# Tuning a nanobody against an Enterococcus LexA-type domain

The target is a LexA repressor DNA-binding domain-containing protein from Enterococcus: MKTANRILLCIFNYRQEHDYSPAVREICGIVGLSSSSTVHKYMNRLREQKLINYVDGKSRTTTITAKGHKLVHELLNQHKKLSL

The starting nanobody, numbered sequentially rather than by an antibody scheme: QVQLQESGGGLVQAGGSLRLSCAASGSTYRMNLMGWYRQAPGKQRELVAHSLNEDTIKYADSVKGRFTISRDNAKNTVYLQMNSLKPEDTAVYYCNALRLDRGLDVLDYWGQGTQVTVSS

Predicted starting complex, target first:
């Protein structure tokens, strides 16, 4: 799975388990990236694609758009294998 | 260990209604995706409906306008309200749930199925 999509799934899953958004450092730990600047690069790409929103310079402000939720839905559905 | 328990299946006349329920037990974590599939004899299992959240839902074309999926996240439970039932809706209905673990690996769970039979 592409790293940007893993970051999107990370944000989605974190927000479902907590009533707040992950900090960038927490995203790093979950997706296995050592650099916050690398996570910020992917998050900026996700924002440019209108999949997420966040406020620059403020922690825990990331939200998922309706378009972002549709992509999460597709990614989870693609992980299913209908073996029956 | 996560278990999915379906209920609400049965025999109903064409034009009637049934409500299916499925509860996920054995997990303290919320399921990310929950939904329903069905399989009629001699056919492949097909999607009926699945829900990520109240605004992100997919239905099979054959059930749109007749079936409504809903969730109770506090109970880890998904429902399927089936109205205007037709004989072609006859199938075993399977509950399905999907959860992402902490490593973002997909955990996929299936119920044992509940029979829905719609008589002419």
């Amino acid at each position: 799975m592409k790293t940007a999509n893993r970051i999107l799934l990370c944000i989605f899953n974190y927000r479902q388990e907590h009533d707040y958004s992950p900090a960038v450092r927490e995203i790093c730990g979950i997706v296995g990236l050592s650099s916050s600047s690398t996570v910020h690069k992917y998050m900026n790409r996700l924002r440019e694609q209108k999949l997420i929103n966040y406020v620059d310079g403020k922690s825990r402000t990331t939200t998922i758009t309706a378009k972002g939720h549709k992509l999460v839905h597709e990614l989870l559905n693609q992980h299913k294998k209908l073996s029956l | 260990q996560v278990q999915l328990q379906e209920s609400g299946g049965g025999l109903v006349q064409a034009g009637g209604s049934l409500r299916l329920s499925c509860a996920a037990s054995g997990s303290t974590y919320r399921m990310n995706l929950m939904g329903w599939y069905r399989q009629a004899p001699g056919k492949q299992r097909e999607l009926v409906a699945h829900s990520l959240n109240e605004d992100t839902i997919k239905y099979a074309d054959s059930v749109k306008g007749r079936f409504t999926i809903s969730r109770d996240n506090a109970k880890n439970t998904v429902y399927l309200q089936m109205n205007s039932l037709k004989p072609e809706d006859t199938a075993v209905y399977y509950c399905n749930a999907l959860r992402l673990d902490r490593g973002l690996d997909v955990l996929d769970y299936w119920g044992q199925g509940t029979q829905v039979t719609v008589s002419s």

The site is largely helical. The nanobody's three binding loops, CDR1 to CDR3, meet the target from Arg6 to Glu17, at Ile30, and from His69 to Lys80. Every structure and outcome here comes from computation, not experiment. Each step modifies the working design, the best so far, and is judged against it.

## Step 1: What do leucine 104 to isoleucine and aspartate 108 to glutamate do?

Result: The modelled interface deteriorates. In CDR3, Leu104 rests against the target's Arg6, Cys10 and Ile30, whereas isoleucine, branching nearer the backbone, keeps only Arg6. Glu108 gains contact with target Lys80, apparently too little to compensate.

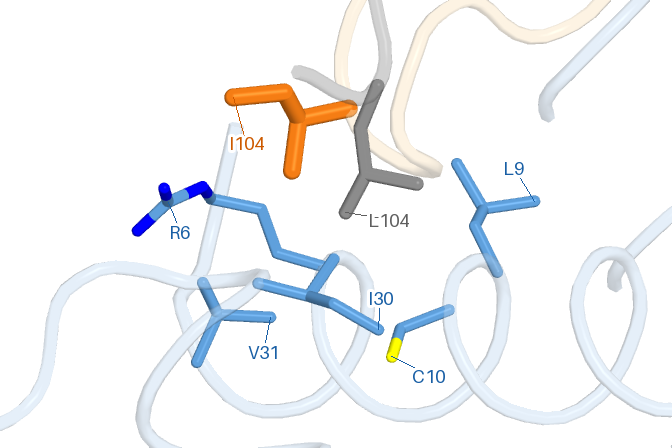
Leucine 104 to isoleucine near Arg6, Cys10 and Ile30, with the old side chain gray, the new one orange and target residues blue. Here and below, any dashes link polar atoms that lie close in one sampled model; a bond that most other predictions lack is treated as absent in the text.

## Step 2: What about leucine 33 to tyrosine, isoleucine 57 to proline and leucine 104 to tyrosine?

Result: The variant badly underperforms in silico. It cannot be placed reliably on the target, so the cause is uncertain. Two interface leucines become bulky aromatics, and proline constrains the CDR2 backbone.

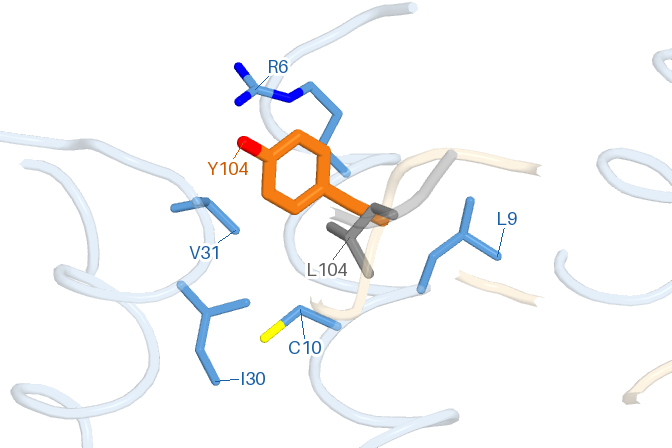
Leucine 104 to tyrosine, with target Arg6, Cys10 and Ile30.

## Step 3: How do asparagine 32 to alanine, asparagine 53 to glutamine and leucine 104 to isoleucine fare?

Result: They underperform in silico. In CDR1, Ala32 gives up hydrogen bonds to the target's Asn13 and Gln16 and only grazes Phe12. Gln53 reaches that ring, but Ile104 again loses Cys10 and Ile30.

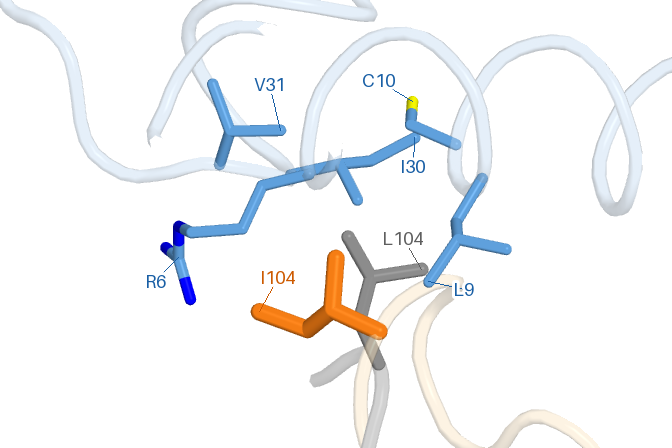
Leucine 104 to isoleucine beside target Arg6, Cys10 and Ile30.

## Step 4: What follows from isoleucine 57 to glutamine and leucine 104 to isoleucine?

Result: The modelled interface deteriorates. Either residue at 57 merely brushes target His73, while Ile104 loosens all of leucine's contacts. Isoleucine 104 is a recurring suspect, though never tested alone.

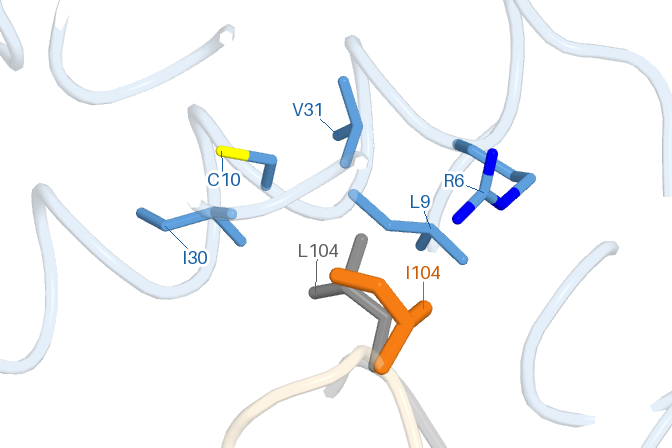
Leucine 104 to isoleucine among target Arg6, Leu9, Cys10 and Ile30.

## Step 5: What do leucine 33 to phenylalanine, leucine 52 to alanine and asparagine 96 to glutamine do?

Result: The modelled interface deteriorates sharply. No dependable binding arrangement emerges. Alanine probably cannot cover Leu52's nonpolar patch on the target's Phe12, His69, Val72 and His73. The other substitutions may disturb Leu33's fit and Asn96's hydrogen bond to target Lys80.

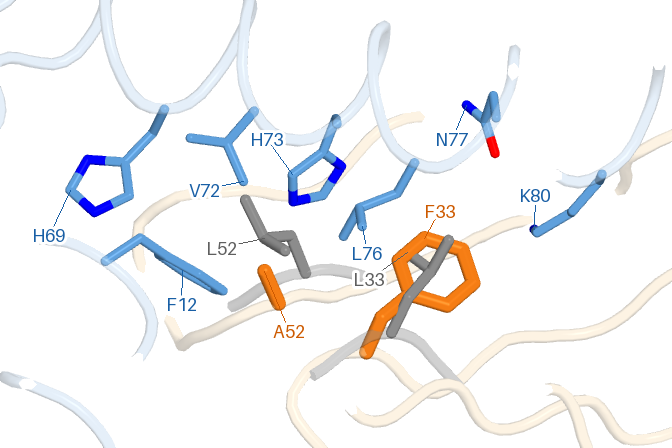
Leucine 52 to alanine and leucine 33 to phenylalanine, with target Phe12, Val72, His73 and Leu76.

## Step 6: What about tyrosine 29 to histidine and leucine 100 to methionine?

Result: The pair outperforms in silico and enters the working design. His29 keeps tyrosine's contact with target Glu17 and adds a hydrogen bond, a natural role for histidine beside a carboxylate. Flexible Met100 preserves leucine's contacts with the target's Leu9, Asn13 and Leu76, and the binder's Asp101 gains a backbone hydrogen bond to Asn13. Either substitution could be responsible.

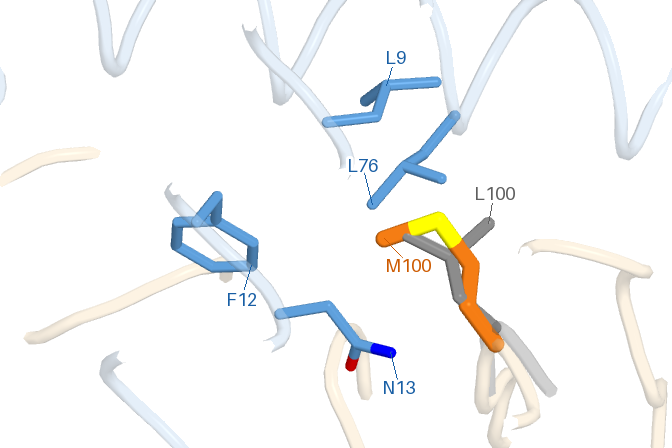
Leucine 100 to methionine, with target Leu9, Phe12, Asn13 and Leu76.

## Step 7: How do isoleucine 57 to aspartate, arginine 102 to serine and leucine 104 to proline fare?

Result: They underperform heavily in silico. The complex's geometry becomes uncertain. Positions 57 and 102 had little target contact, so suspicion falls on proline, which removes Leu104's reach and restricts the loop.

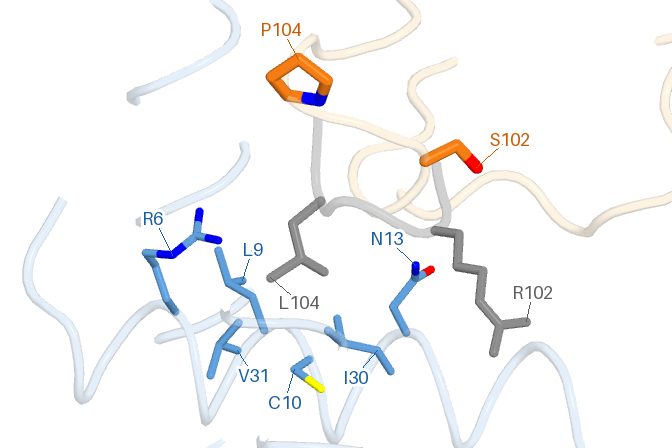
Leucine 104 to proline and arginine 102 to serine, overlaid on the earlier design's pose near target Arg6, Cys10 and Ile30.

## Step 8: What does asparagine 32 to valine do alone?

Result: The modelled interface holds about level, and the substitution is not kept. Valine stays against target Phe12 but cannot form asparagine's hydrogen bonds to Asn13 and Gln16, suggesting these are dispensable.

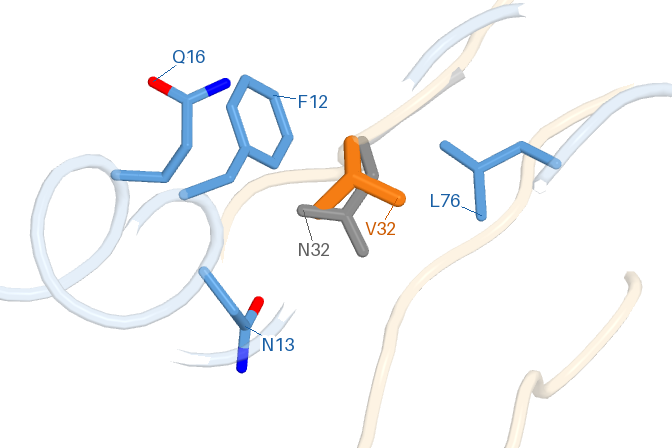
Asparagine 32 to valine, with target Phe12, Asn13 and Gln16.

## Step 9: And valine 106 to tyrosine?

Result: The modelled interface improves, and Tyr106 is carried forward. In CDR3, valine reaches only target His79, while the larger ring spans both His79 and Leu76, plausibly burying more nonpolar surface. The binder's Tyr37, Lys58 and Leu98 also gain contacts. This gain traces to a single substitution.

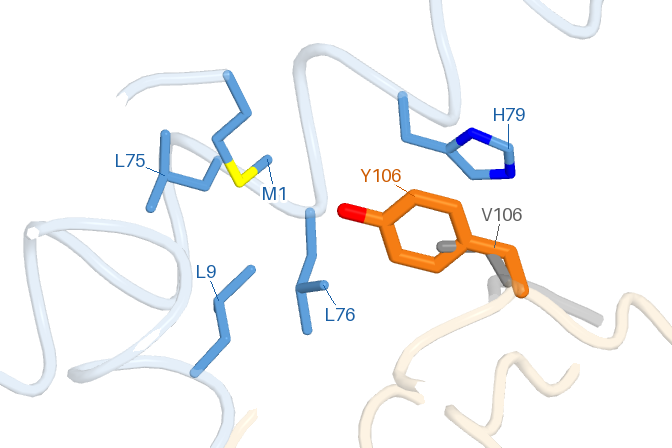
Valine 106 to tyrosine, with target Leu76 and His79.

## Step 10: What follows from leucine 104 to methionine and aspartate 108 to tyrosine?

Result: The modelled interface deteriorates steeply. Met104 keeps leucine's partners and adds target Leu9, while Tyr108 meets His79, Lys80 and Ser83. However, Asp108 has by now formed a salt bridge with target Lys80, which neutral tyrosine cannot supply. That loss may outweigh the added contact.

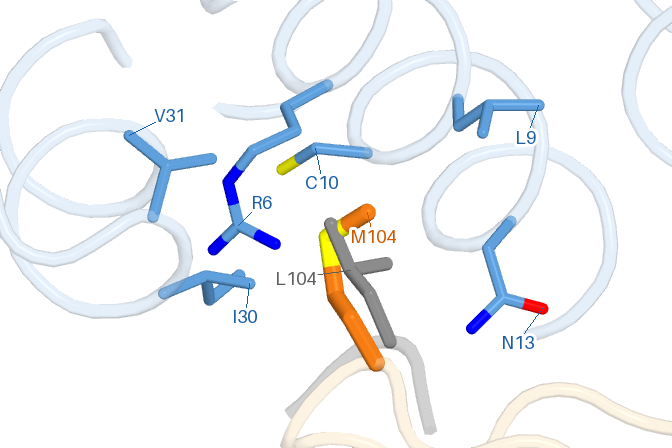
Leucine 104 to methionine, with target Arg6, Leu9, Cys10 and Ile30.

## Step 11: What do asparagine 32 to valine, threonine 56 to leucine and arginine 102 to serine do?

Result: The trio outperforms in silico and joins the working design. In CDR2, Leu56 covers the target's His69 and His73, where threonine now reaches only His73. Val32 retains target Phe12, and Ser102, like arginine, only skims Ile30. A longer nonpolar side chain should suit those histidine rings, but its contribution is not isolated.

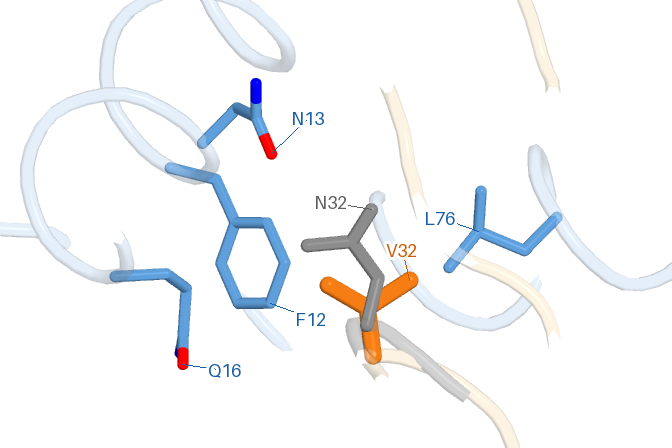
Asparagine 32 to valine beside target Phe12, Asn13 and Gln16.

## Step 12: What about tyrosine 106 to lysine?

Result: Lysine underperforms in silico. It keeps target His79 but loses Leu76, suggesting that a slender, charged chain is a poor replacement for the broad ring.

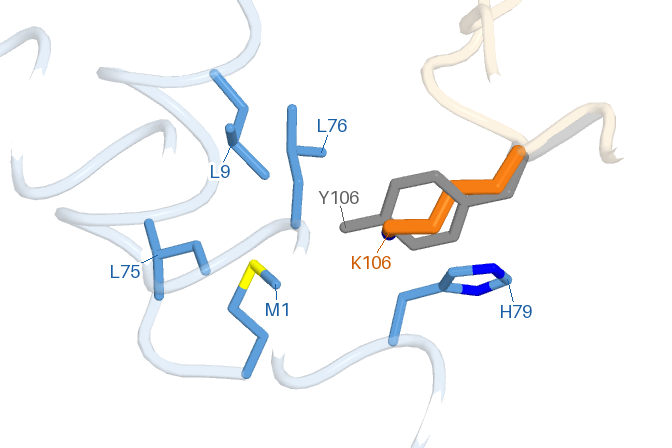
Tyrosine 106 to lysine, with target Leu76 and His79.

## Step 13: How do leucine 52 to phenylalanine and tyrosine 106 to threonine fare?

Result: The modelled interface deteriorates. Phe52 adds target His69 to leucine's current partners, and Thr106 hydrogen-bonds to target His79. Yet threonine misses Leu76, and the binder's Leu33, His50 and Lys58 each lose a contact.

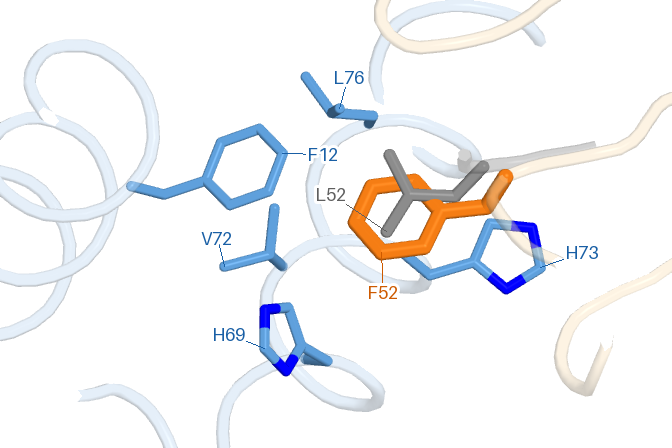
Leucine 52 to phenylalanine, with target Phe12, His69, Val72 and His73.

## Step 14: What do histidine 50 to tyrosine, leucine 56 to asparagine and isoleucine 57 to serine do?

Result: These CDR2 substitutions underperform by a wide margin in silico. Tyr50 preserves histidine's hydrogen bonds to the target's His73 and Asn77, and position 57 has little to lose. Polar Asn56 drops target His69 and scarcely meets His73, making it a plausible contributor.

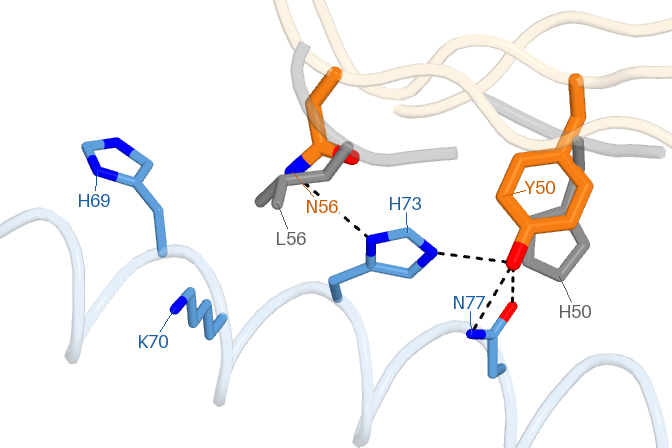
Histidine 50 to tyrosine and leucine 56 to asparagine, with target His69, His73 and Asn77.

## Step 15: What follows from leucine 33 to glutamine and aspartate 108 to glutamate?

Result: The modelled interface deteriorates severely. Gln33 weakens the contact that leucine now makes with target Lys80. Glu108 retains the Lys80 salt bridge but loses aspartate's hydrogen bond to target His79, so charge alone may not suffice.

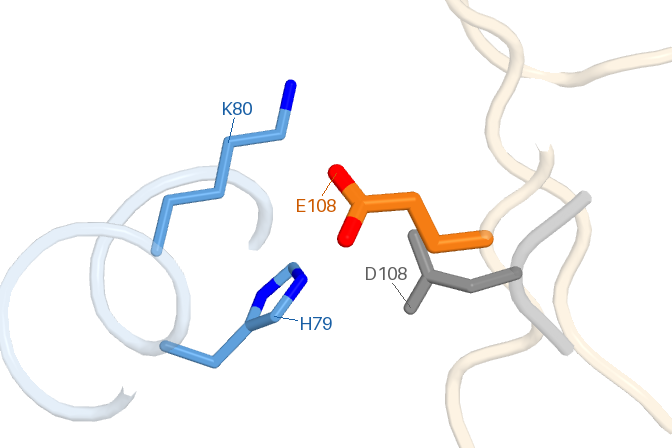
Aspartate 108 to glutamate, with target His79 and Lys80.

## Step 16: What does arginine 30 to isoleucine do?

Result: The modelled interface is essentially unchanged, so arginine stays. Both side chains only brush the target's Gln16 and Glu17, which may explain why the charge matters little.

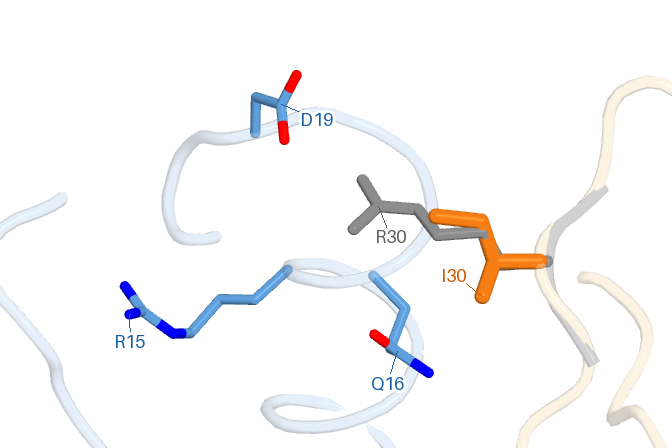
Arginine 30 to isoleucine, with target Arg15, Gln16 and Asp19.

## Step 17: What about arginine 30 to leucine, valine 32 to serine and methionine 100 to lysine?

Result: The variant greatly underperforms in silico. Leu30 reaches target Glu17, and Lys100 forms a salt bridge with it, but the binder's His29 loses its hydrogen bond there. Lysine also abandons methionine's contacts with target Leu9 and Phe12, and Ser32 pulls back from Phe12. Uncovering this greasy patch probably costs more than the bridge returns.

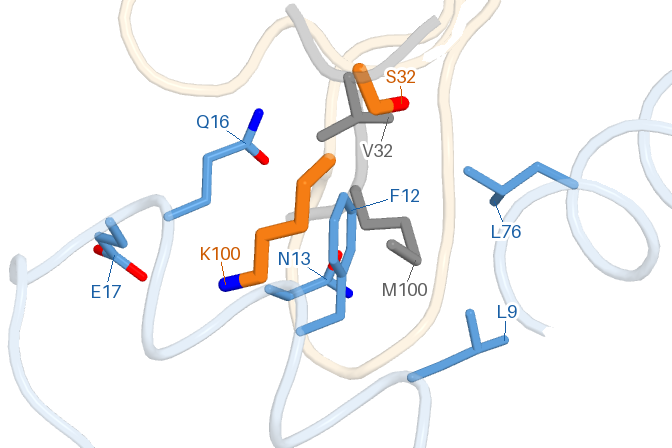
Methionine 100 to lysine and valine 32 to serine, with target Leu9, Phe12, Asn13 and Glu17.

## Step 18: How do tyrosine 106 to serine and aspartate 108 to tyrosine fare?

Result: The modelled interface deteriorates drastically. Small Ser106 hardly reaches the target's Leu76 and His79. Tyr108 gains a backbone hydrogen bond with target Ser83 but forfeits the Lys80 salt bridge and the His79 hydrogen bond.

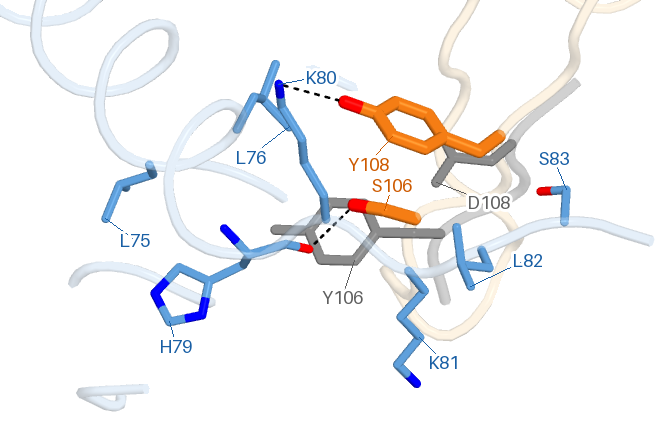
Aspartate 108 to tyrosine and tyrosine 106 to serine, with target Leu76, His79, Lys80 and Ser83.

## Step 19: What do valine 32 to asparagine and tyrosine 106 to isoleucine do?

Result: They underperform in silico. Asn32 recovers a hydrogen bond to target Asn13, but Ile106, though hydrophobic, loses target Leu76. Since asparagine and valine were earlier interchangeable at 32, the missing ring is the likelier cause.

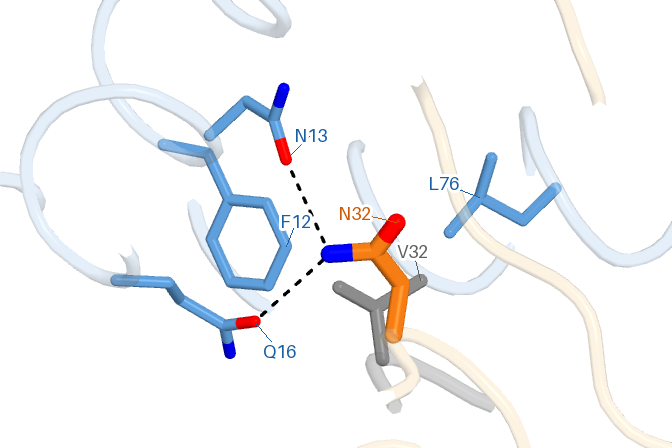
Valine 32 to asparagine, with target Phe12, Asn13 and Gln16.

## What this target wants

The best design comes from step 11 and far outperforms the start in silico, with a confidently predicted interface. It carries His29, Val32, Leu56, Met100, Ser102 and Tyr106.

Final sequence: QVQLQESGGGLVQAGGSLRLSCAASGSTHRMVLMGWYRQAPGKQRELVAHSLNEDLIKYADSVKGRFTISRDNAKNTVYLQMNSLKPEDTAVYYCNALRMDSGLDYLDYWGQGTQVTVSS

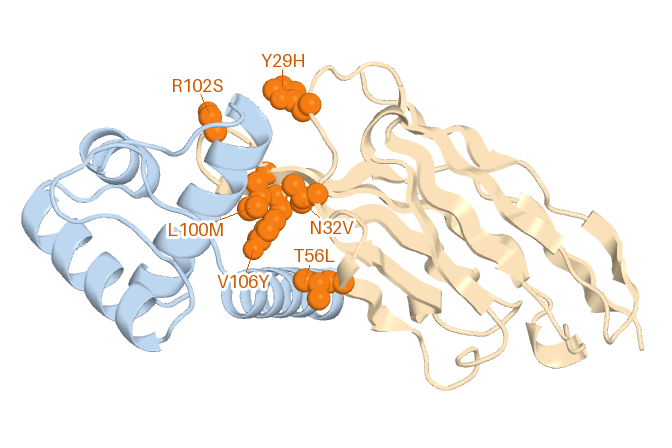
The final complex, with the target pale blue, the binder pale orange and side chains that differ from the start as orange spheres.

The predictions favor nonpolar cover for the target's exposed rings and aliphatic side chains. The clearest case is the binder's Tyr106, spanning target Leu76 and His79. Met100 and Val32 share target Phe12, Leu52 and Leu56 flank His73, and Leu104 fits against Arg6, Cys10 and Ile30. Leu33 and Leu98 add cover around Leu76 to Lys80.

Specific polar pairings complete the modelled interface: binder His29 with target Glu17, His50 with His73 and Asn77, the CDR3 backbone with Asn13, and Asn96 and Asp108 with Lys80. Binder position 30 looks tolerant.

The predictions argue against giving up the ring at 106, replacing Leu104 or Asp108, and putting polar side chains at 33, 56 or 100, although most of that evidence comes from combined substitutions.